# Design review: a minibinder for peptidyl-tRNA hydrolase

The binder covers a largely helical surface of peptidyl-tRNA hydrolase, where small and hydrophobic residues are bordered by lysines, arginines and a neighboring strand. The 94-residue starting design meets it with three helices and two loops. Every structure and outcome here is a prediction, and none rests on a binding measurement.

Target: MVLVTRADLKLSKGKLAAQCGHAVMECALRAKKESPRELDRYRREGARKIVCKAADEEALRKILAHAKSAGVIAYLVKDAGHTEIPPGTVTVVGLGPGPRGEIDKITGHLQLMG

Starting design: GVKVIVNVNGEEKVFNPSDEEEEYFLNEFKEDFKNYTDDDFELLYEVLAGGEVSEDGEVIVKSVEENDPELAAYLALLGYVALMELRRRRRRAQ

Structure prediction before any mutation:
Amino acid sequence: MVLVTRADLKLSKGKLAAQCGHAVMECALRAKKESPRELDRYRREGARKIVCKAADEEALRKILAHAKSAGVIAYLVKDAGHTEIPPGTVTVVGLGPGPRGEIDKITGHLQLMG
Amino acid sequence: GVKVIVNVNGEEKVFNPSDEEEEYFLNEFKEDFKNYTDDDFELLYEVLAGGEVSEDGEVIVKSVEENDPELAAYLALLGYVALMELRRRRRRAQ
Repeated sequence: MVLVTRADLKLSKGKLAAQCGHAVMECALRAKKESPRELDRYRREGARKIVCKAADEEALRKILAHAKSAGVIAYLVKDAGHTEIPPGTVTVVGLGPGPRGEIDKITGHLQLMG
Repeated sequence: GVKVIVNVNGEEKVFNPSDEEEEYFLNEFKEDFKNYTDDDFELLYEVLAGGEVSEDGEVIVKSVEENDPELAAYLALLGYVALMELRRRRRRAQ
């Protein structure tokens, strides 16, 4: 599973983790319904998560569109707007679980976070 | 509070999230949790934490190749929060 964050946002670590948590949970629940064998493999392999950066919201939306056209599970997280940033701000895109090769085609050029 | 142990490429890192951080995740996900089944909670705990919770509330994350150990620790804390919510529901149903 890959989590794509925005390089142009400065979120506290707790806030970023909450946004990533929403992405992980929604992608996993979708895989439970749509790709249960792929989910089972992901769980057996250690439920690995990789965090990347993209430039801005437009980049996240392009990644989402690419994932949808490729048949890769993806979820766009919008912040509820309690603190730090305006309500409805796009923060994170989660991709997968799914075939690593297909996910890498979408995100393999992105800079790793950390 | 809870103690989170993240093992990254054979290096063990220890995080001690505050009670305020745990409560923040409870509040942030409270509405999502309302819609989840017991099986959903069990899945999400496994995917978020990737490890086991000991009897004394330690969360042990399996060795994973994650590129951000602090984020991994916070996601494991979220997994612990989900597990505790499941346990609270099971007590109330008894």

Each round mutates the running best binder, initially the starting design.

## 1. Positions 33 and 43

With phenylalanine 33 to isoleucine and leucine 43 to tryptophan, predicted affinity is lower. Binder position 33 contributes little contact in either form. Trp43 keeps target Ala28, Lys32 and Leu39 but trades Arg43 for Leu29, while binder Asp40 loses its salt bridge to Lys32. The bulky indole may disturb this edge, and neither mutation is kept.

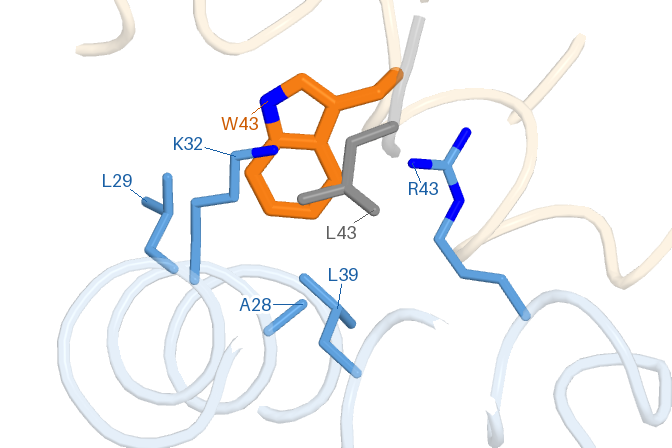
Leucine 43 (gray) to tryptophan (orange), with target Ala28, Leu29, Lys32, Leu39 and Arg43 in blue. In every panel, a dashed line is a polar contact in that particular model; the text follows the consensus of the predictions, so the two can differ.

## 2. Positions 25 and 74

Phenylalanine 25 to leucine and tyrosine 74 to leucine leave predicted binding essentially unchanged. Leu25 holds target Ala18 but loses Ala17, and Leu74 still lies against target Lys13 and Ala17. Aliphatic side chains appear to cover this patch adequately, but the running best stays.

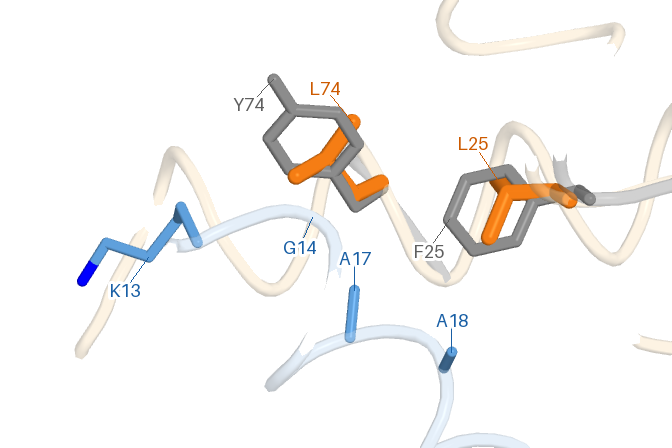
Tyrosine 74 and phenylalanine 25 to leucine, near target Lys13, Gly14, Ala17 and Ala18.

## 3. Positions 40 and 47

Aspartate 40 to tyrosine with valine 47 to asparagine ranks worse. Tyr40 retains target Leu29 but cannot form the salt bridge to Lys32. Asn47 adds a backbone hydrogen bond with target Tyr42, yet puts a polar amide against Ala28, where shedding water may be costly. Both are dropped.

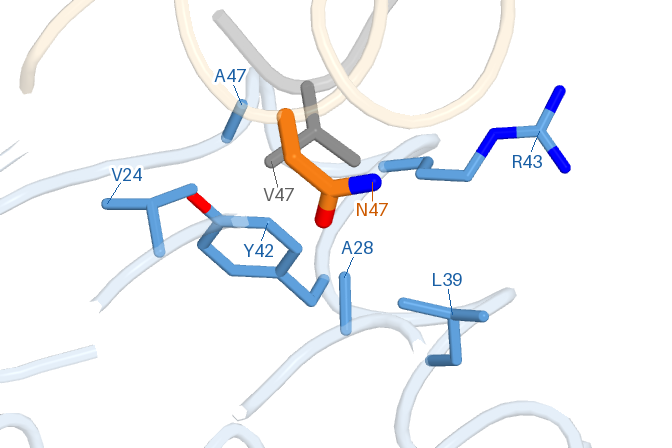
Valine 47 to asparagine, among target Val24, Ala28, Tyr42 and Arg43.

## 4. Positions 39 and 74

After aspartate 39 to glutamate and tyrosine 74 to aspartate, the design ranks about the same. The longer Glu39 reaches target Lys32 for a salt bridge, while Asp74 keeps target Ala17 but loses Lys13. Gain and loss may cancel, and the pair is not adopted.

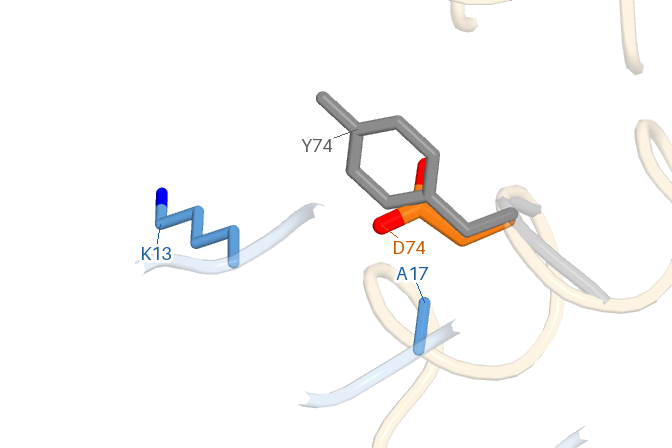
Tyrosine 74 to aspartate, beside target Lys13 and Ala17.

## 5. Positions 29, 48 and 65

Phenylalanine 29 to serine, leucine 48 to isoleucine and glutamate 65 to aspartate greatly reduce predicted binding. Phe29 spans target Ala18, Gly21, His22 and Met25, whereas serine makes no lasting contact. Ile48 loses target Met25, and Asp65 preserves the salt bridge to target Arg48. Removing the ring from the space above Gly21 is the likeliest cause, though it is not tested alone. All three are discarded.

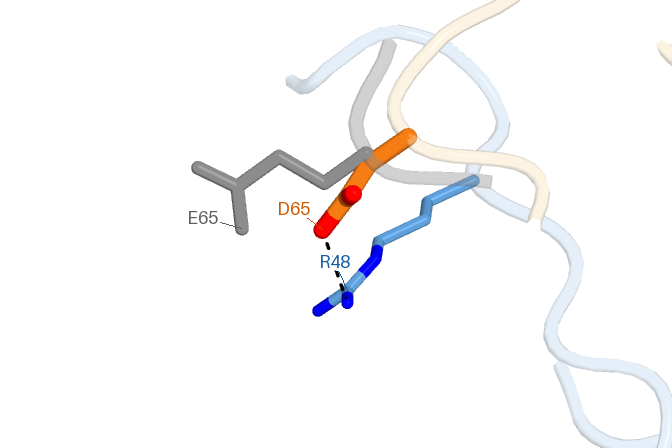
Glutamate 65 to aspartate, beside target Arg48.

## 6. Positions 24, 44 and 47

Tyrosine 24 to asparagine, leucine 44 to tryptophan and valine 47 to arginine are together strongly disfavored by the calculation. Asn24 loses target Ala18, and Trp44 shifts from target Leu29 toward Gly21 and Val24. Arg47 forms a salt bridge with target Asp40 but gives up Ala28 and the backbone hydrogen bond to Lys49. Two large side chains may keep the binder's second helix from seating, and the starting design stands.

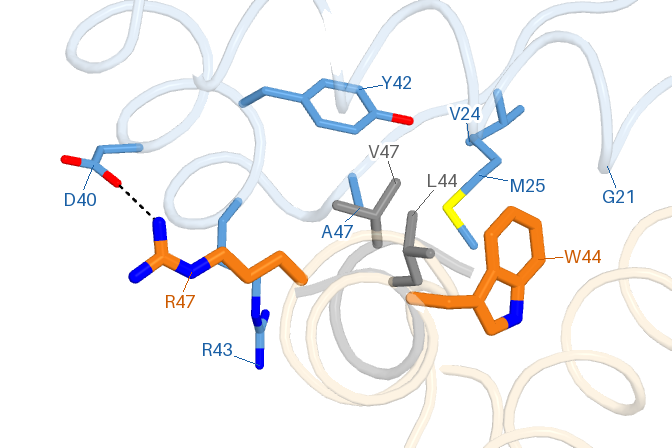
Valine 47 to arginine and leucine 44 to tryptophan, with target Gly21, Val24, Met25, Asp40 and Arg43.

## 7. Positions 46 and 75

With glutamate 46 to phenylalanine and leucine 75 to histidine, predicted affinity is higher. Phe46 still rests on target Arg43, without the salt bridge. Where Leu75 touches target Cys20 and Lys49, His75 lies against Ala17 and hydrogen-bonds to its backbone. Nearby, binder Val64 gains target Ala47, and binder Glu65 pairs backbone to backbone with Lys49. The new hydrogen bonds plausibly explain the gain. This design becomes the running best.

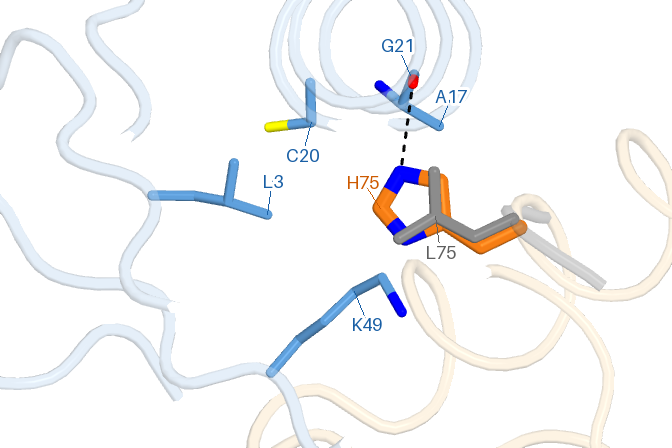
Leucine 75 to histidine, among target Ala17, Cys20, Gly21 and Lys49.

## 8. Positions 46, 47 and 66

Phenylalanine 46 to glutamate, valine 47 to isoleucine and glutamate 66 to threonine yield what is expected to be a weaker binder. Glu46 restores the salt bridge to target Arg43. However, Ile47 shifts from target Tyr42 to Ala47, and the short Thr66 gives up glutamate's packing against target Lys49 and Val51. Either change could be responsible, and the set is dropped.

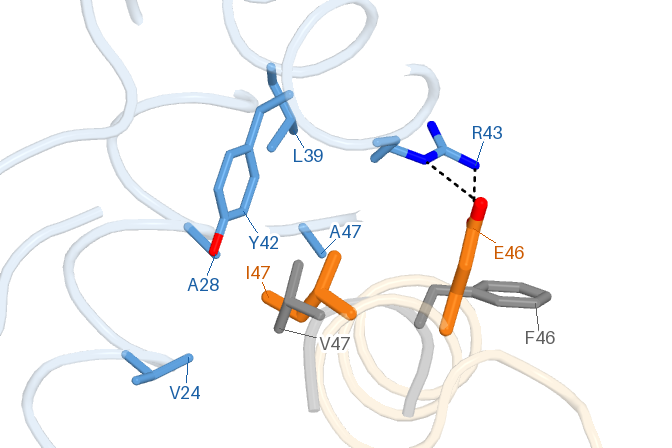
Valine 47 to isoleucine and phenylalanine 46 to glutamate, near target Tyr42, Arg43 and Ala47.

## 9. Positions 24, 36 and 46

Tyrosine 24 to phenylalanine, tyrosine 36 to phenylalanine and phenylalanine 46 to glutamate improve predicted binding. Phe24 extends from target Ala18 to Gly14 and Lys15, Phe36 adds target Leu29 to Met25, and Glu46 regains its salt bridge with target Arg43. Binder Glu28 also pairs with Lys15, although two hydrogen bonds to target His22 are lost. Rings without hydroxyls may sit better on these nonpolar surfaces, but no single mutation can be credited. All three enter the running best.

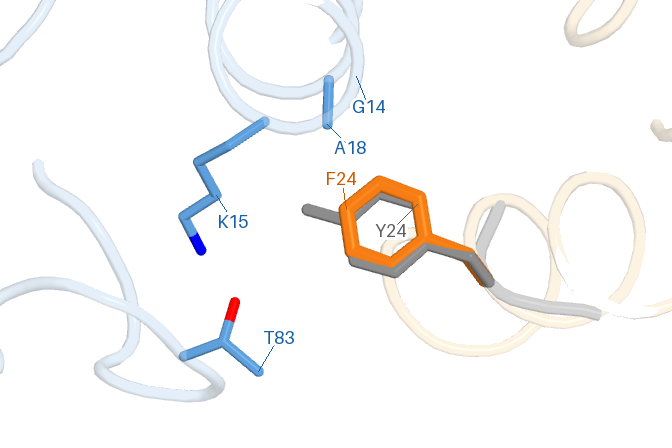
Tyrosine 24 to phenylalanine, near target Gly14, Lys15 and Ala18.

## 10. Positions 40 and 70

Aspartate 40 to tyrosine and glutamate 70 to glycine make no clear difference to predicted affinity. Salt bridges to target Lys32 and Lys13 disappear, while Tyr40 lies across Leu29 and Lys32. These charge pairs may be worth little, or the ring may compensate. The running best is retained.

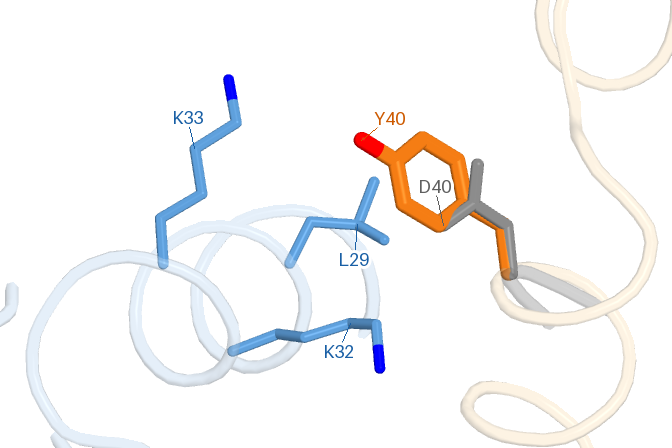
Aspartate 40 to tyrosine, beside target Leu29, Lys32 and Lys33.

## 11. Positions 40 and 44

For aspartate 40 to glutamate with leucine 44 to alanine, predicted binding is about unchanged. Glu40 keeps target Leu29 but misses the Lys32 salt bridge. Ala44 still touches target Met25, which binder Phe33 and Leu48 now also reach, perhaps making up for the smaller side chain. Neither mutation is carried forward.

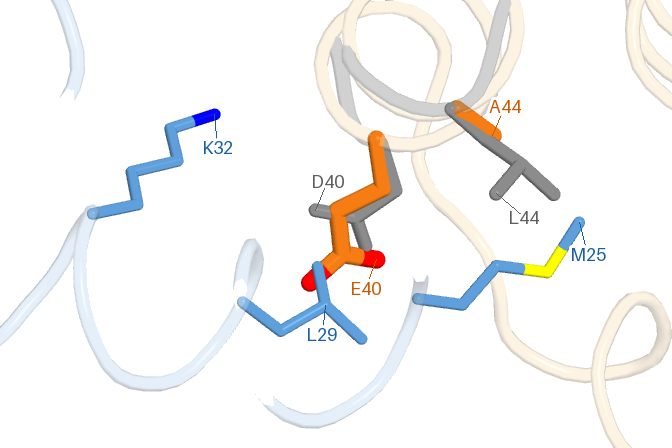
Aspartate 40 to glutamate and leucine 44 to alanine, with target Met25, Leu29 and Lys32.

## 12. Positions 65, 70 and 75

The combination of glutamate 65 to tyrosine, glutamate 70 to aspartate and histidine 75 to tyrosine ranks worse. Tyr65 loses the salt bridge to target Arg48 and the backbone pairing with Lys49, and Asp70 no longer bridges to target Lys13. Tyr75 exchanges the hydrogen bond to target Ala17 for contact with Cys20 and Lys49. Packing apparently cannot replace these polar links, and the variant is set aside.

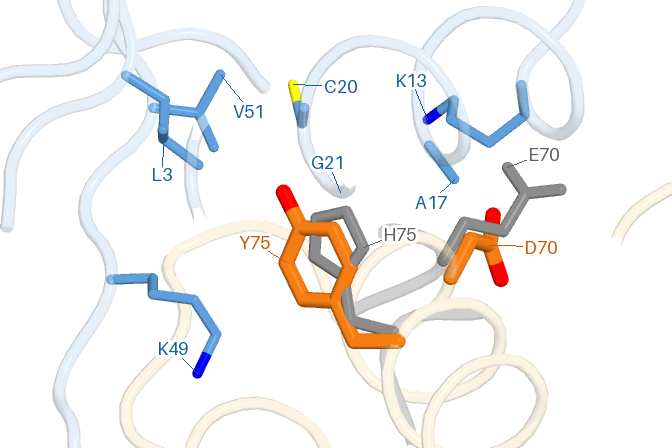
Histidine 75 to tyrosine and glutamate 70 to aspartate, with target Lys13, Ala17, Cys20 and Lys49.

## 13. Positions 24 and 70

Phenylalanine 24 to valine and glutamate 70 to tyrosine lower predicted affinity. Val24 falls short of target Gly14, Lys15 and Ala18, while Tyr70 touches target Lys13 without a salt bridge. Losing that bridge is tolerated in round 10, so the missing ring is the likelier cause. Neither is kept.

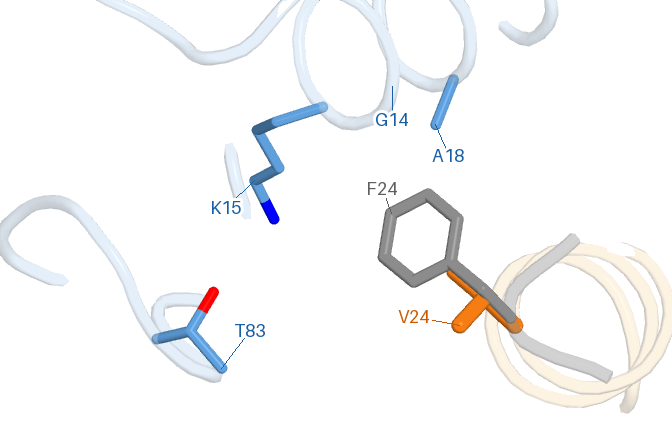
Phenylalanine 24 to valine, near target Gly14, Lys15 and Ala18.

## 14. Positions 25 and 75

With phenylalanine 25 to asparagine and histidine 75 to glycine, the design is expected to be a much weaker binder. Neither new residue holds onto the target, so contacts with its Ala17 and Ala18 vanish, including the histidine's hydrogen bond. Glycine may also destabilize the binder's third helix. The running best stays.

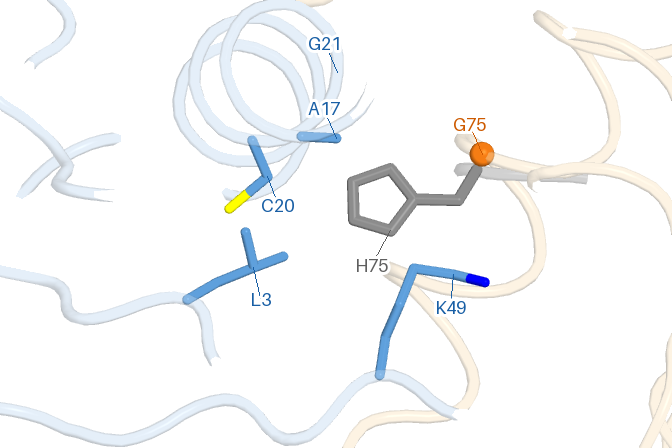
Histidine 75 to glycine, among target Ala17, Cys20, Gly21 and Lys49.

## 15. Positions 64 and 74

Valine 64 to aspartate with tyrosine 74 to methionine is disfavored by the calculation. Met74 preserves the contacts with target Lys13, Gly14 and Ala17, whereas Asp64 loses target Ala47. A carboxylate is probably a poor partner for that methyl group, although methionine could share the blame. Both are dropped.

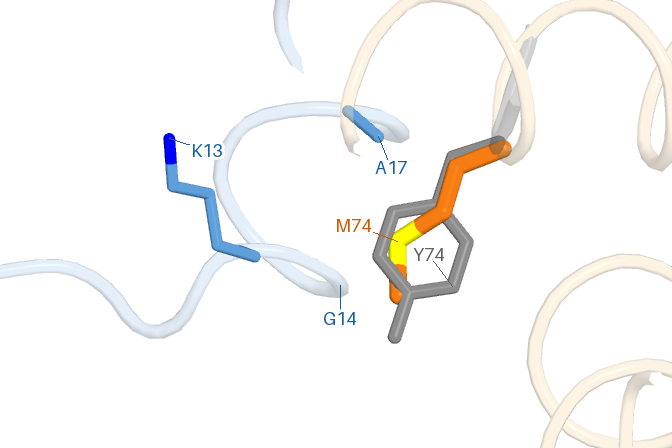
Tyrosine 74 to methionine, beside target Lys13, Gly14 and Ala17.

## 16. Positions 47 and 67

After valine 47 to tyrosine and asparagine 67 to tyrosine, predicted affinity is far lower. Tyr47 adds contacts with target Leu39 and Arg43, but Tyr67 loses asparagine's hydrogen bonds to the backbone of target Val51 and Met113. Binder Val64 also loses target Ala47, and binder Glu65 its backbone pairing with Lys49, suggesting that the added bulk displaces the loop. The pair is discarded.

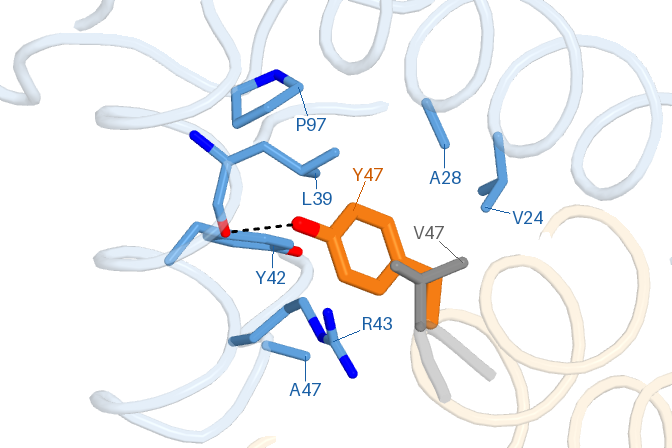
Valine 47 to tyrosine, among target Val24, Ala28, Leu39, Tyr42 and Arg43.

## 17. Positions 29, 39 and 67

Phenylalanine 29 to histidine, aspartate 39 to glutamate and asparagine 67 to glutamine together rank far worse. His29 hydrogen-bonds to the backbone of target Ala18 but leaves Gly21, and Glu39 only grazes target Lys32. Gln67, one methylene longer than asparagine, loses the hydrogen bonds to target Val51 and Met113. Polarity at 29 and a misplaced amide at 67 are both plausible causes, and none of the mutations is kept.

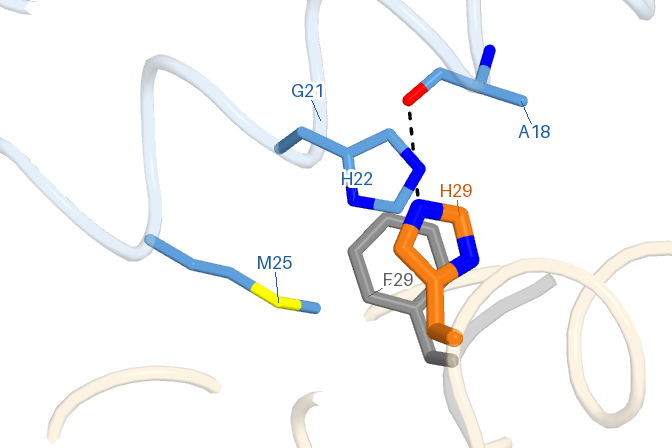
Phenylalanine 29 to histidine, with target Ala18, Gly21, His22 and Met25.

## What the predictions favor

The best design comes from round 9 and ranks far better than the start, with a confidently predicted interface. It carries tyrosine 24 to phenylalanine, tyrosine 36 to phenylalanine and leucine 75 to histidine.

Final design: GVKVIVNVNGEEKVFNPSDEEEEFFLNEFKEDFKNFTDDDFELLYEVLAGGEVSEDGEVIVKSVEENDPELAAYHALLGYVALMELRRRRRRAQ

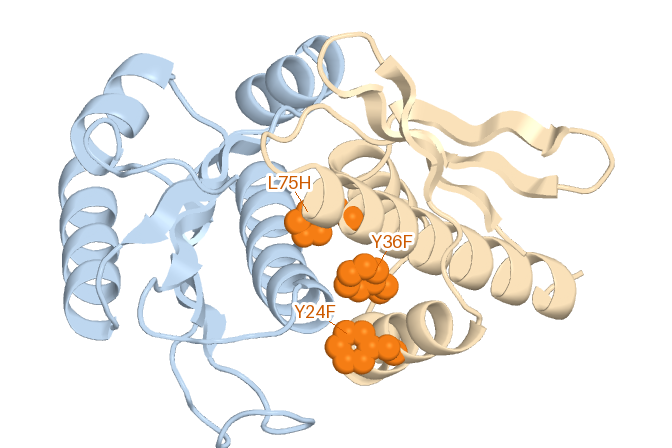
The final complex, with the target pale blue, the binder pale orange and side chains that differ from the start as orange spheres.

Because mutations come in groups, preferences at single positions are inferences. The predictions favor nonpolar cover along the target helix from Gly14 to Leu29, supplied by binder Phe24, Phe29 and Phe36, with phenylalanine or leucine at 25. On the binder's second helix and the following loop, they favor modest aliphatic residues such as Leu43, Val47 and Val64.

They also favor hydrogen bonds to the target backbone: binder His75 to Ala17, Asn67 to Val51 and Met113, and the main chain of Glu65 to Lys49. Binder Glu46 and Glu65 complement target Arg43 and Arg48, while the salt bridges from positions 40 and 70 appear more dispensable.

The changes to avoid, by these predictions, are small or polar replacements for the rings at 24, 25 and 29, bulk at 43, 44 or 47, aspartate at 64, and substitutions at 67 or 75 that break the hydrogen bonds to the target backbone.